# Reading an exposed strand: a nanobody against CbpM

How does a binder grip a surface that is greasy in the middle and acidic around the edges? That is the problem posed by this site on the chaperone modulator CbpM from Verrucomicrobium. A short target stretch, T11 to S16, offers backbone groups for hydrogen bonding and the side chains of F12 and V14 for hydrophobic packing. L43 adds more grease, while E10, E18, E22, E45 and E46 bring negative charge.

Every structure and outcome below is a model's prediction, not a laboratory measurement.

Target, CbpM: MNPTDPAESETFTVHSLEGVVELTHTSRHLVAVYCRHGFISPLSEEVHGGWTFDDEAVRKLRRMESMRSAFGINLAGLHLIEELQQELETLREEVRFLRGQVR

Starting nanobody: QVQLVETGGGLVQAGGSLRLSCAASGRTSSILLMAWFRQAPGTEREFVALILNDRFTRYADSVKGRFVISRDNDKNMAYLQMNSLKSEDTAIYYCGAFPKDLYSITVRTDTMDYWGQGTQVTVSS

In silico complex, binder last:
Amino acid sequence: MNPTDPAESETFTVHSLEGVVELTHTSRHLVAVYCRHGFISPLSEEVHGGWTFDDEAVRKLRRMESMRSAFGINLAGLHLIEELQQELETLREEVRFLRGQVR
Amino acid sequence: QVQLVETGGGLVQAGGSLRLSCAASGRTSSILLMAWFRQAPGTEREFVALILNDRFTRYADSVKGRFVISRDNDKNMAYLQMNSLKSEDTAIYYCGAFPKDLYSITVRTDTMDYWGQGTQVTVSS
């Protein structure tokens, strides 16, 4: 059983903070702010080996940077968007459940 | 430069267990993560497991629930506990080390900077 794309499931990439900065064009300061406020979660502690990130963190940073640069969204706006996205996913799950109850 | 030596291979019956060890020496302070790969005759090397730290490990789907990777940074050792062994687990097992890098590390056989000579594991039915 493989719920993910086979081309992706057996490959794993780890990025340093410097790698994330390079890949996302997001300053070190801003990445640290995102980590501090819980928008992204690094794989390891900052003190040893720097902030280590997976591809999910990179994808989320790219989405956040895109919103910031396209619409000028500040941290408060990004937080609100994340809350709305969470609520939307919860509602989508509820709709899927209710549809399963309907004949 | 890092040197890696695998030990613990051997012949074991199906359903049995074996523990592989990987001793790292040299510039071991530069090692970010350690991984195990394996190669059966006529196949390419394939990923088995990796460990960054106690809270971050990954396994190939074929070994999940049966193999456990661990690491002892004080001794510069990585271990692979292999349980419920099957004949398809028969292979040469290689340990690899990935040094700290400025940007990114991708765990694949063609990106491995250091690995040992391998240790044979043979599972008989």

Residues are numbered sequentially along each chain. In the starting model, the binder's CDR3 runs beside the target strand: Y103, I105 and V107 pair backbone to backbone with S16, V14 and F12. CDR2 covers the greasy patch, with L50 and F56 on F12, and L52 and F56 on L43. This is the first parent sequence.

## T106W

If the binder carried T106W, would its binding to the target get stronger? No, it is predicted to weaken instead. In CDR3, T106 hydrogen-bonds to the target's T13. The mutant yields no dependable model, so W106's contacts are unknown. Probably the large ring is too bulky for a spot that held a small polar side chain. The parent sequence stays.

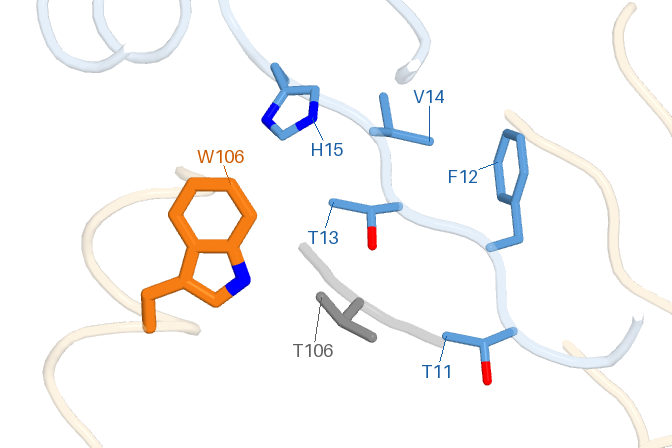
T106W near target residues T11, F12, T13, V14 and H15, laid onto the earlier pose, with the old side chain gray, the new one orange and the target's residues blue. The close-ups each come from a single predicted structure, whose polar contacts are dashed; the description keeps to bonds found in a majority of the models.

## L32W/L52Y/S104N

I am working through a panel of designs and would appreciate your view: does L32W/L52Y/S104N make the binder stick better to the target? No, it is predicted to make binding worse. In the parent sequence, L32 (CDR1) only grazes V14, L52 (CDR2) packs against L43, and S104 (CDR3) packs against and hydrogen-bonds to H15. The mutant's own contacts can't be modelled reliably. All three edits add size, which may crowd the interface, but none can be blamed singly. The parent sequence is unchanged.

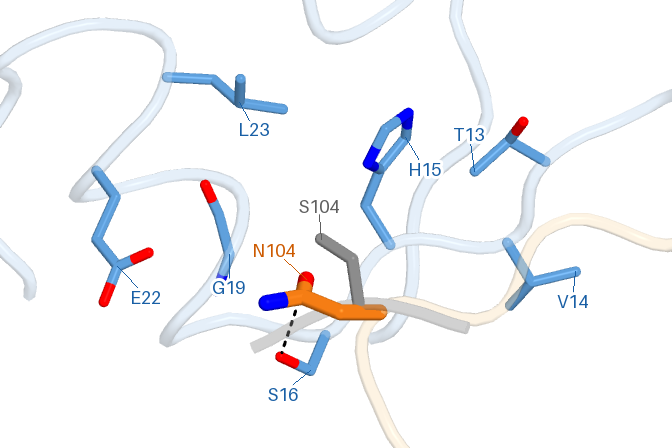
S104N near target residues T13, V14, H15, S16, G19, E22 and L23.

## F56Y/L102G/S104K

What's the effect of F56Y/L102G/S104K on binding to the target? Negative, by prediction. F56 (CDR2) packs on F12 and L43; in CDR3, L102 packs on E18 while its backbone hydrogen-bonds to S16, and S104 engages H15. What replaces these contacts is unclear, as the mutant has no trustworthy pose. One plausible cost is grease: F56Y adds a polar group, and L102G removes a side chain. The edits are not separated, and none is kept.

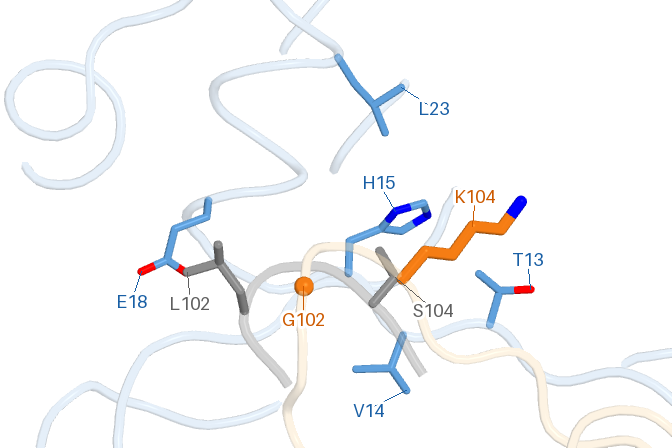
S104K and L102G near target residues T13, V14, H15, E18 and L23.

## I105M

Comment on whether I105M favours or disfavours binding to the target. It is predicted to disfavour binding. I105 sits mid-CDR3, paired backbone to backbone with V14. Whether M105 keeps that pairing can't be told from the uncertain model. Since both side chains are hydrophobic, shape is the likelier issue: methionine is longer and more flexible. I105 stays in the parent sequence.

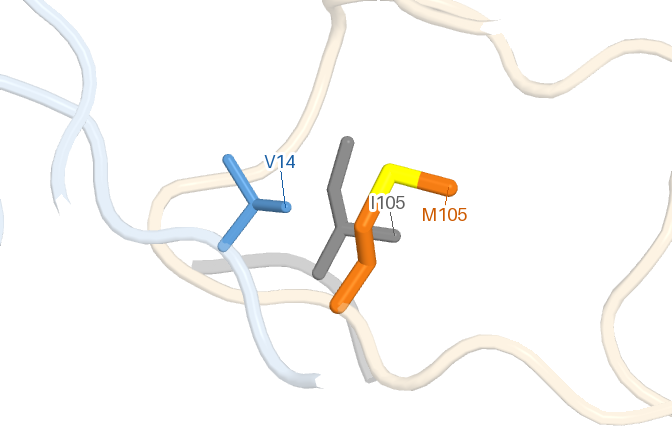
I105M near target residue V14.

## L32F/F56N/I105T

Could L32F/F56N/I105T give the binder a tighter hold on the target? No, a looser hold is predicted. The parent sequence has L32 lightly touching V14, F56 packed on F12 and L43, and I105 paired with V14. No settled pose emerges for the mutant. F56N and I105T both put polar groups where hydrophobic ones sat, a likely penalty beside F12 and V14, though the shares are unknown. The parent sequence carries on.

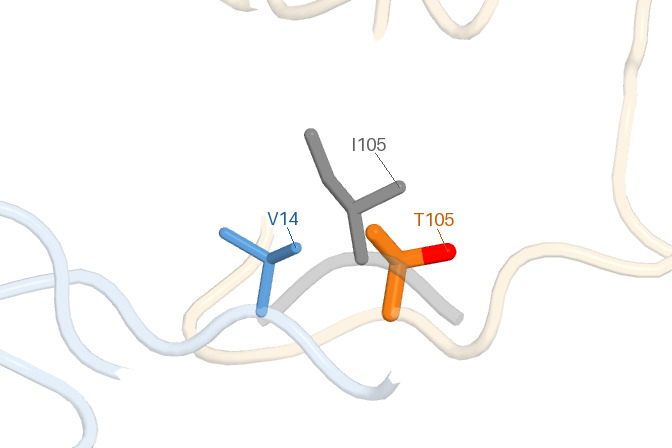
I105T near target residue V14.

## Y103W

If the binder carried Y103W, would its binding to the target get stronger? No, weaker binding is predicted. Y103, in CDR3, makes backbone hydrogen bonds to S16 and lays its ring over E18, G19 and E22. The new contacts can't be read with confidence. Tryptophan is also aromatic, so aromaticity alone seems not to be enough; its extra bulk may be the trouble. Y103 remains.

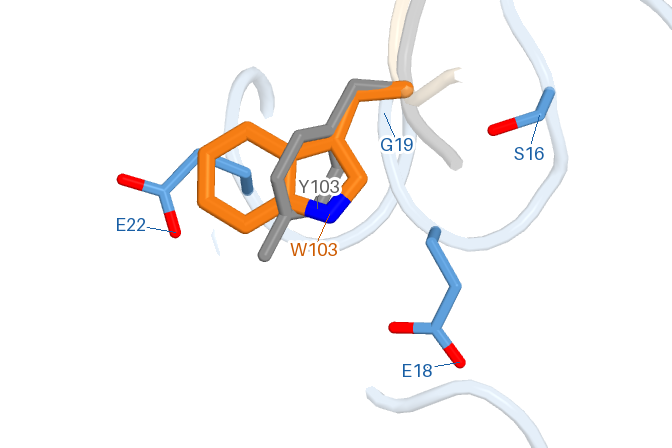
Y103W near target residues S16, E18, G19 and E22.

## I105V

Does I105V make the binder stick better to the target? Yes, it is predicted to improve binding. V105 keeps the backbone pairing with V14, while neighbouring S104 loses its packing on H15 but not its hydrogen bond. The listed contacts therefore don't explain the gain. Perhaps the slightly smaller, still hydrophobic side chain simply fits better. I105V joins the parent sequence.

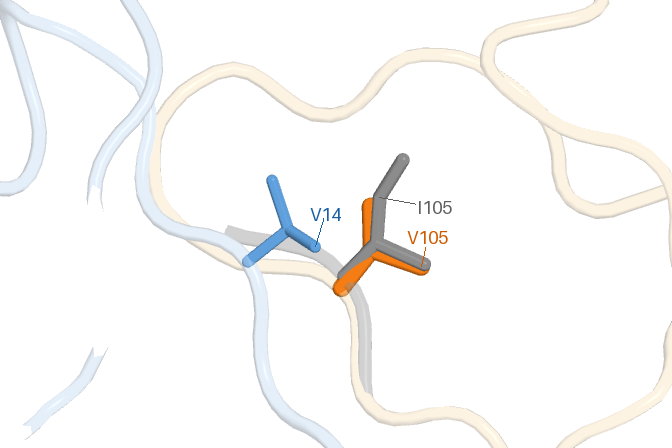
I105V near target residue V14.

## Y103T/T106L

What's the effect of Y103T/T106L on binding to the target? Negative, and strongly so by prediction. Y103 supplies the ring over E18, G19 and E22 plus backbone bonds to S16; T106 hydrogen-bonds to T13. With no dependable model, the fate of these contacts is unknown. Still, threonine has no ring to cover the helix and leucine can't hydrogen-bond through its side chain, so both edits may contribute. Neither is kept.

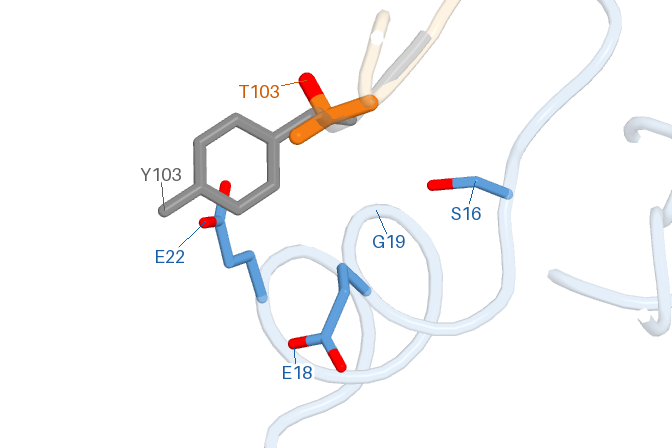
Y103T near target residues S16, E18, G19 and E22.

## P99R/V105M

Comment on whether P99R/V105M favours or disfavours binding to the target. It is predicted to disfavour binding. P99, in CDR3, has no steady target contact, whereas V105 pairs with V14. The mutant's interface is not reliably modelled. Methionine at 105 also accompanied weaker predicted binding as a lone edit from isoleucine, so it is a reasonable suspect, but P99R's part is untested. The parent sequence keeps P99 and V105.

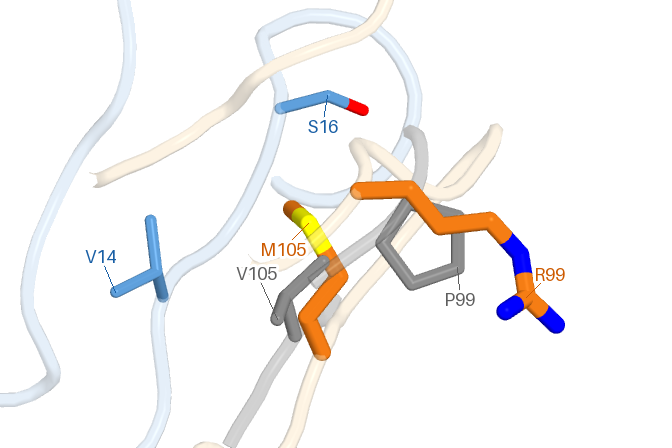
V105M and P99R near target residues V14 and S16.

## L52V/S104A

Could L52V/S104A give the binder a tighter hold on the target? Yes, a tighter hold is predicted. The binder shifts: V52 moves from L43 to V14, and A104 swaps the hydrogen bond with H15 for packing against it. Elsewhere in CDR2, N53 and R55 gain hydrogen bonds to H48. The smaller side chains may allow this closer arrangement, though the two edits can't be ranked. Both enter the parent sequence.

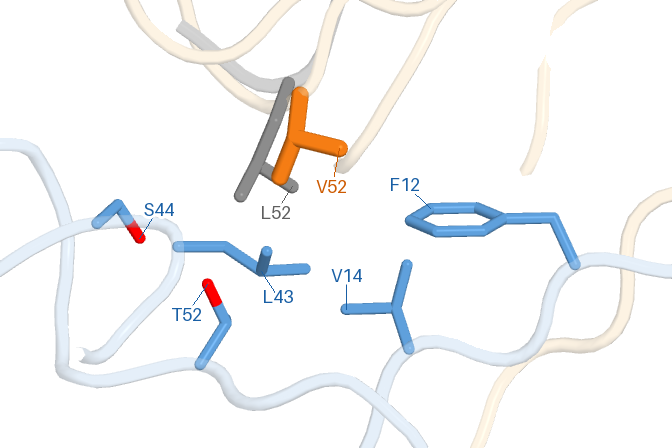
L52V near target residues F12, V14, L43, S44 and T52.

## D54E/L102K

If the binder carried D54E/L102K, would its binding to the target get stronger? No, binding is predicted to stay about the same. D54 (CDR2) barely meets H48, and E54 has no steady contact. K102 (CDR3) keeps the backbone bond to S16 and the packing on E18, adding a salt bridge to E18. That opposite-charge pairing seems to bring little net benefit, perhaps because it lies at the edge. The parent sequence stays.

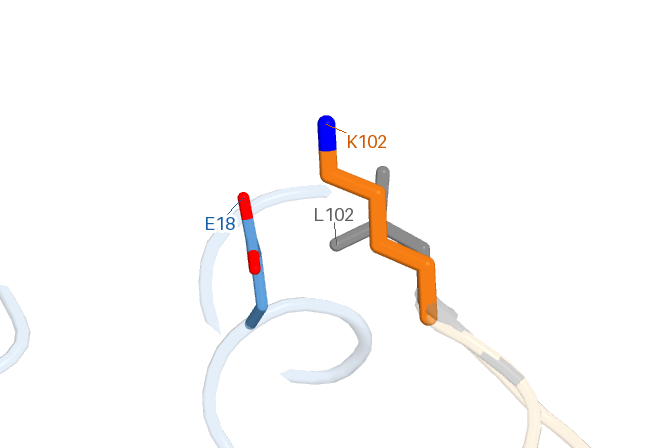
L102K near target residue E18.

## L102K

Does L102K, on its own, make the binder stick better to the target? No, binding is predicted to stay roughly where it was. K102 again keeps its backbone bond to S16 and its packing on E18, but this time no salt bridge appears; N53 also packs on G49. The likely reason for the small effect is that the backbone bond does not depend on the side chain. L102 remains for now.

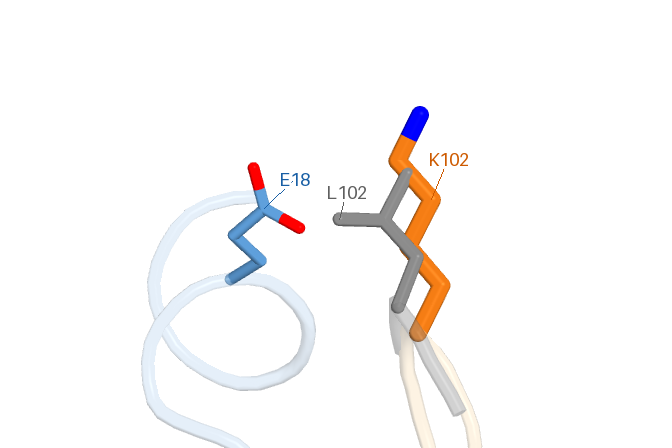
L102K, as a single edit, near target residue E18.

## A104N/V105M/T106F

What's the effect of A104N/V105M/T106F on binding to the target? Negative, with a large predicted loss. These CDR3 neighbours face H15, V14 and T13 in turn: A104 by packing, V105 by backbone pairing, T106 by a hydrogen bond. The mutant's replacements for them can't be placed confidently. Three larger side chains in a row probably strain this close contact, but their shares are unresolved. None is carried forward.

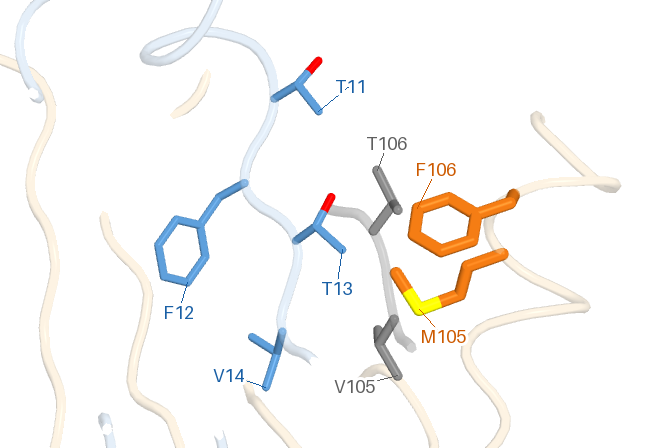
T106F and V105M near target residues T11, F12, T13 and V14, laid onto the earlier pose.

## R58H/A104S/V105M/R108T

Comment on whether R58H/A104S/V105M/R108T favours or disfavours binding to the target. It is predicted to disfavour binding strongly. In the parent sequence, R58 (CDR2) packs on F12, A104 on H15 and R108 (CDR3) on T11, while V105 pairs with V14. Their replacements lack a believable pose. V105M is a recurring companion of weaker predictions, but four edits together leave the cause open. The parent sequence is unchanged.

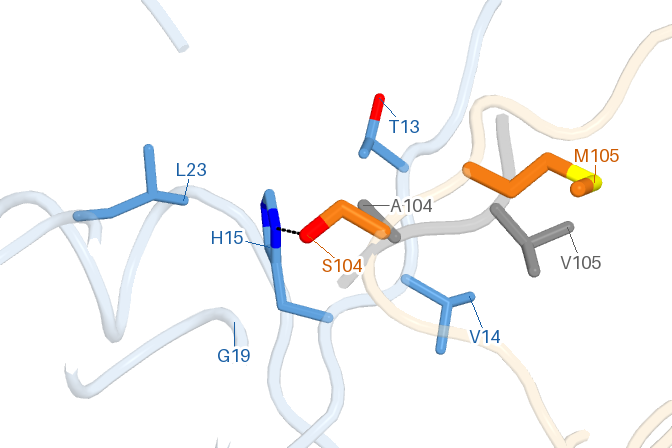
A104S and V105M near target residues T13, V14, H15, G19 and L23.

## N53G/K100P/D101P

Could N53G/K100P/D101P give the binder a tighter hold on the target? Yes, a tighter hold is predicted, even though N53's hydrogen bonds to S44 and the backbone of H48 vanish, as does R55's to H48. G53 only skims E46, and position 100 touches nothing steadily before or after. In CDR3, P101 now packs on V14, where D101 merely brushed S16. The pose shifts, moving L32 to T52 and V52 to F12. Swapping a charge for a hydrophobic side chain near V14 may help. All three edits join the parent sequence.

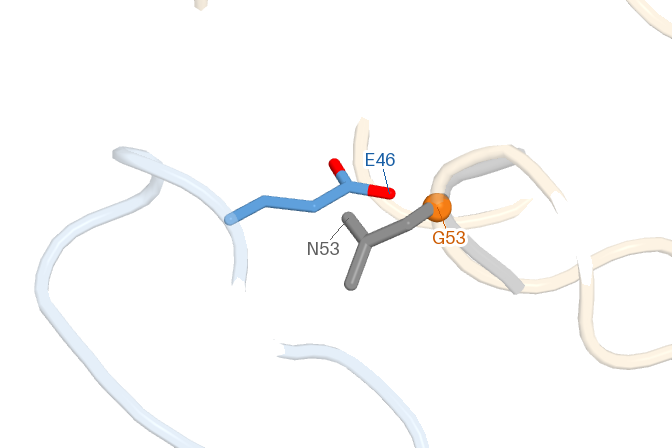
N53G near target residue E46, with the old binder laid onto the new pose.

## S29R/P100R/P101L/Y103R

If the binder carried S29R/P100R/P101L/Y103R, would its binding to the target get stronger? No, it is predicted to weaken. R29 (CDR1) and R100 find no steady contact, like the residues they replace. L101 packs on V14, H15 and S16, more widely than P101. R103 keeps the backbone bonds to S16 and gains a salt bridge to E22, but loses Y103's packing on E18 and G19; V52 also leaves F12. The lost packing may outweigh the added charge pairing, though the contacts don't settle it. The parent sequence stays.

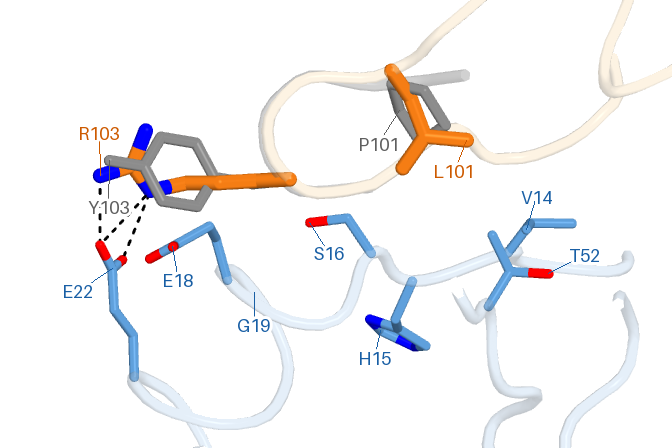
Y103R and P101L near target residues V14, H15, S16, E18, G19, E22 and T52.

## D54E/R58H/F98A/L102K

Does D54E/R58H/F98A/L102K make the binder stick better to the target? Yes, it is predicted to improve binding. D54 had a backbone bond to E46 but also sat near its like charge; E54 has no steady contact. H58 still packs on F12, K102 keeps its backbone bond to S16, and position 98 (CDR3) has no steady contact either way. L33 gains packing on V14, while L32 leaves T52 and V52 leaves F12. Easing the charge clash at E46 may help, but the four edits aren't separated. All are carried forward.

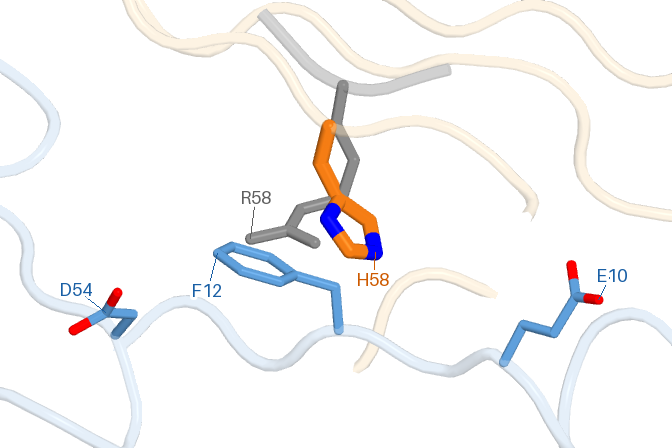
R58H near target residues E10, F12 and D54.

## The final sequence

This last mutant is the best design overall, with predicted binding far better than the start's. Its modelled interface deserves only moderate confidence, and whether it binds in reality is unknown.

Final nanobody: QVQLVETGGGLVQAGGSLRLSCAASGRTSSILLMAWFRQAPGTEREFVALIVGERFTHYADSVKGRFVISRDNDKNMAYLQMNSLKSEDTAIYYCGAAPPPKYAVTVRTDTMDYWGQGTQVTVSS

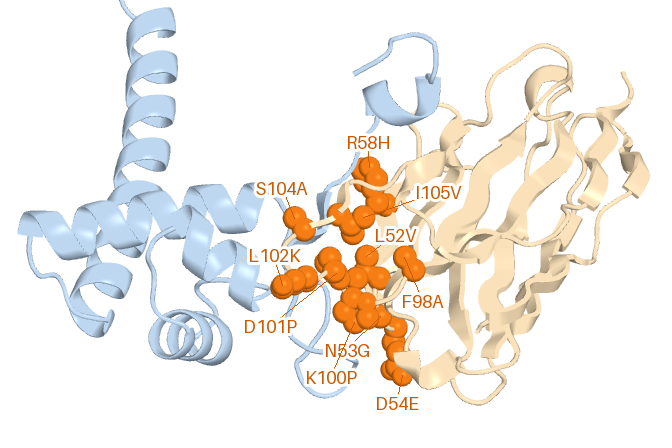
The whole final complex, with the target pale blue, the binder pale orange and the side chains that differ from the start shown as orange spheres.

## What this target wants from a binder

The predictions favor a CDR3 that pairs along the target strand through Y103, V105 and V107. Position 105 wants a compact hydrophobic side chain: valine improves on isoleucine, while methionine looks poor alone and in every combination. Position 103 favors tyrosine; tryptophan alone weakens the prediction, and threonine and arginine appear only in weaker combinations.

At 106, keep threonine, which can reach T13: tryptophan fails to help alone, and leucine and phenylalanine sit in strongly weakened groups. At 104, small alanine appears in a favored pair, whereas asparagine and lysine appear only in weaker groups. Position 102 tolerates leucine or lysine, so a positive charge near E18 is acceptable rather than decisive.

In CDR2, keep L50 and F56 as grease for F12, with valine at 52; tyrosine or asparagine at 56 occurs only in weaker combinations. Histidine at 58 can still cover F12, but its group results differ, so its own value is uncertain. The same caution applies to glycine at 53 and the prolines at 100 and 101, which were favored only as a set.

Above all, avoid bulk against the strand and polar replacements over F12 and V14, and don't count on a new salt bridge to make up for lost packing.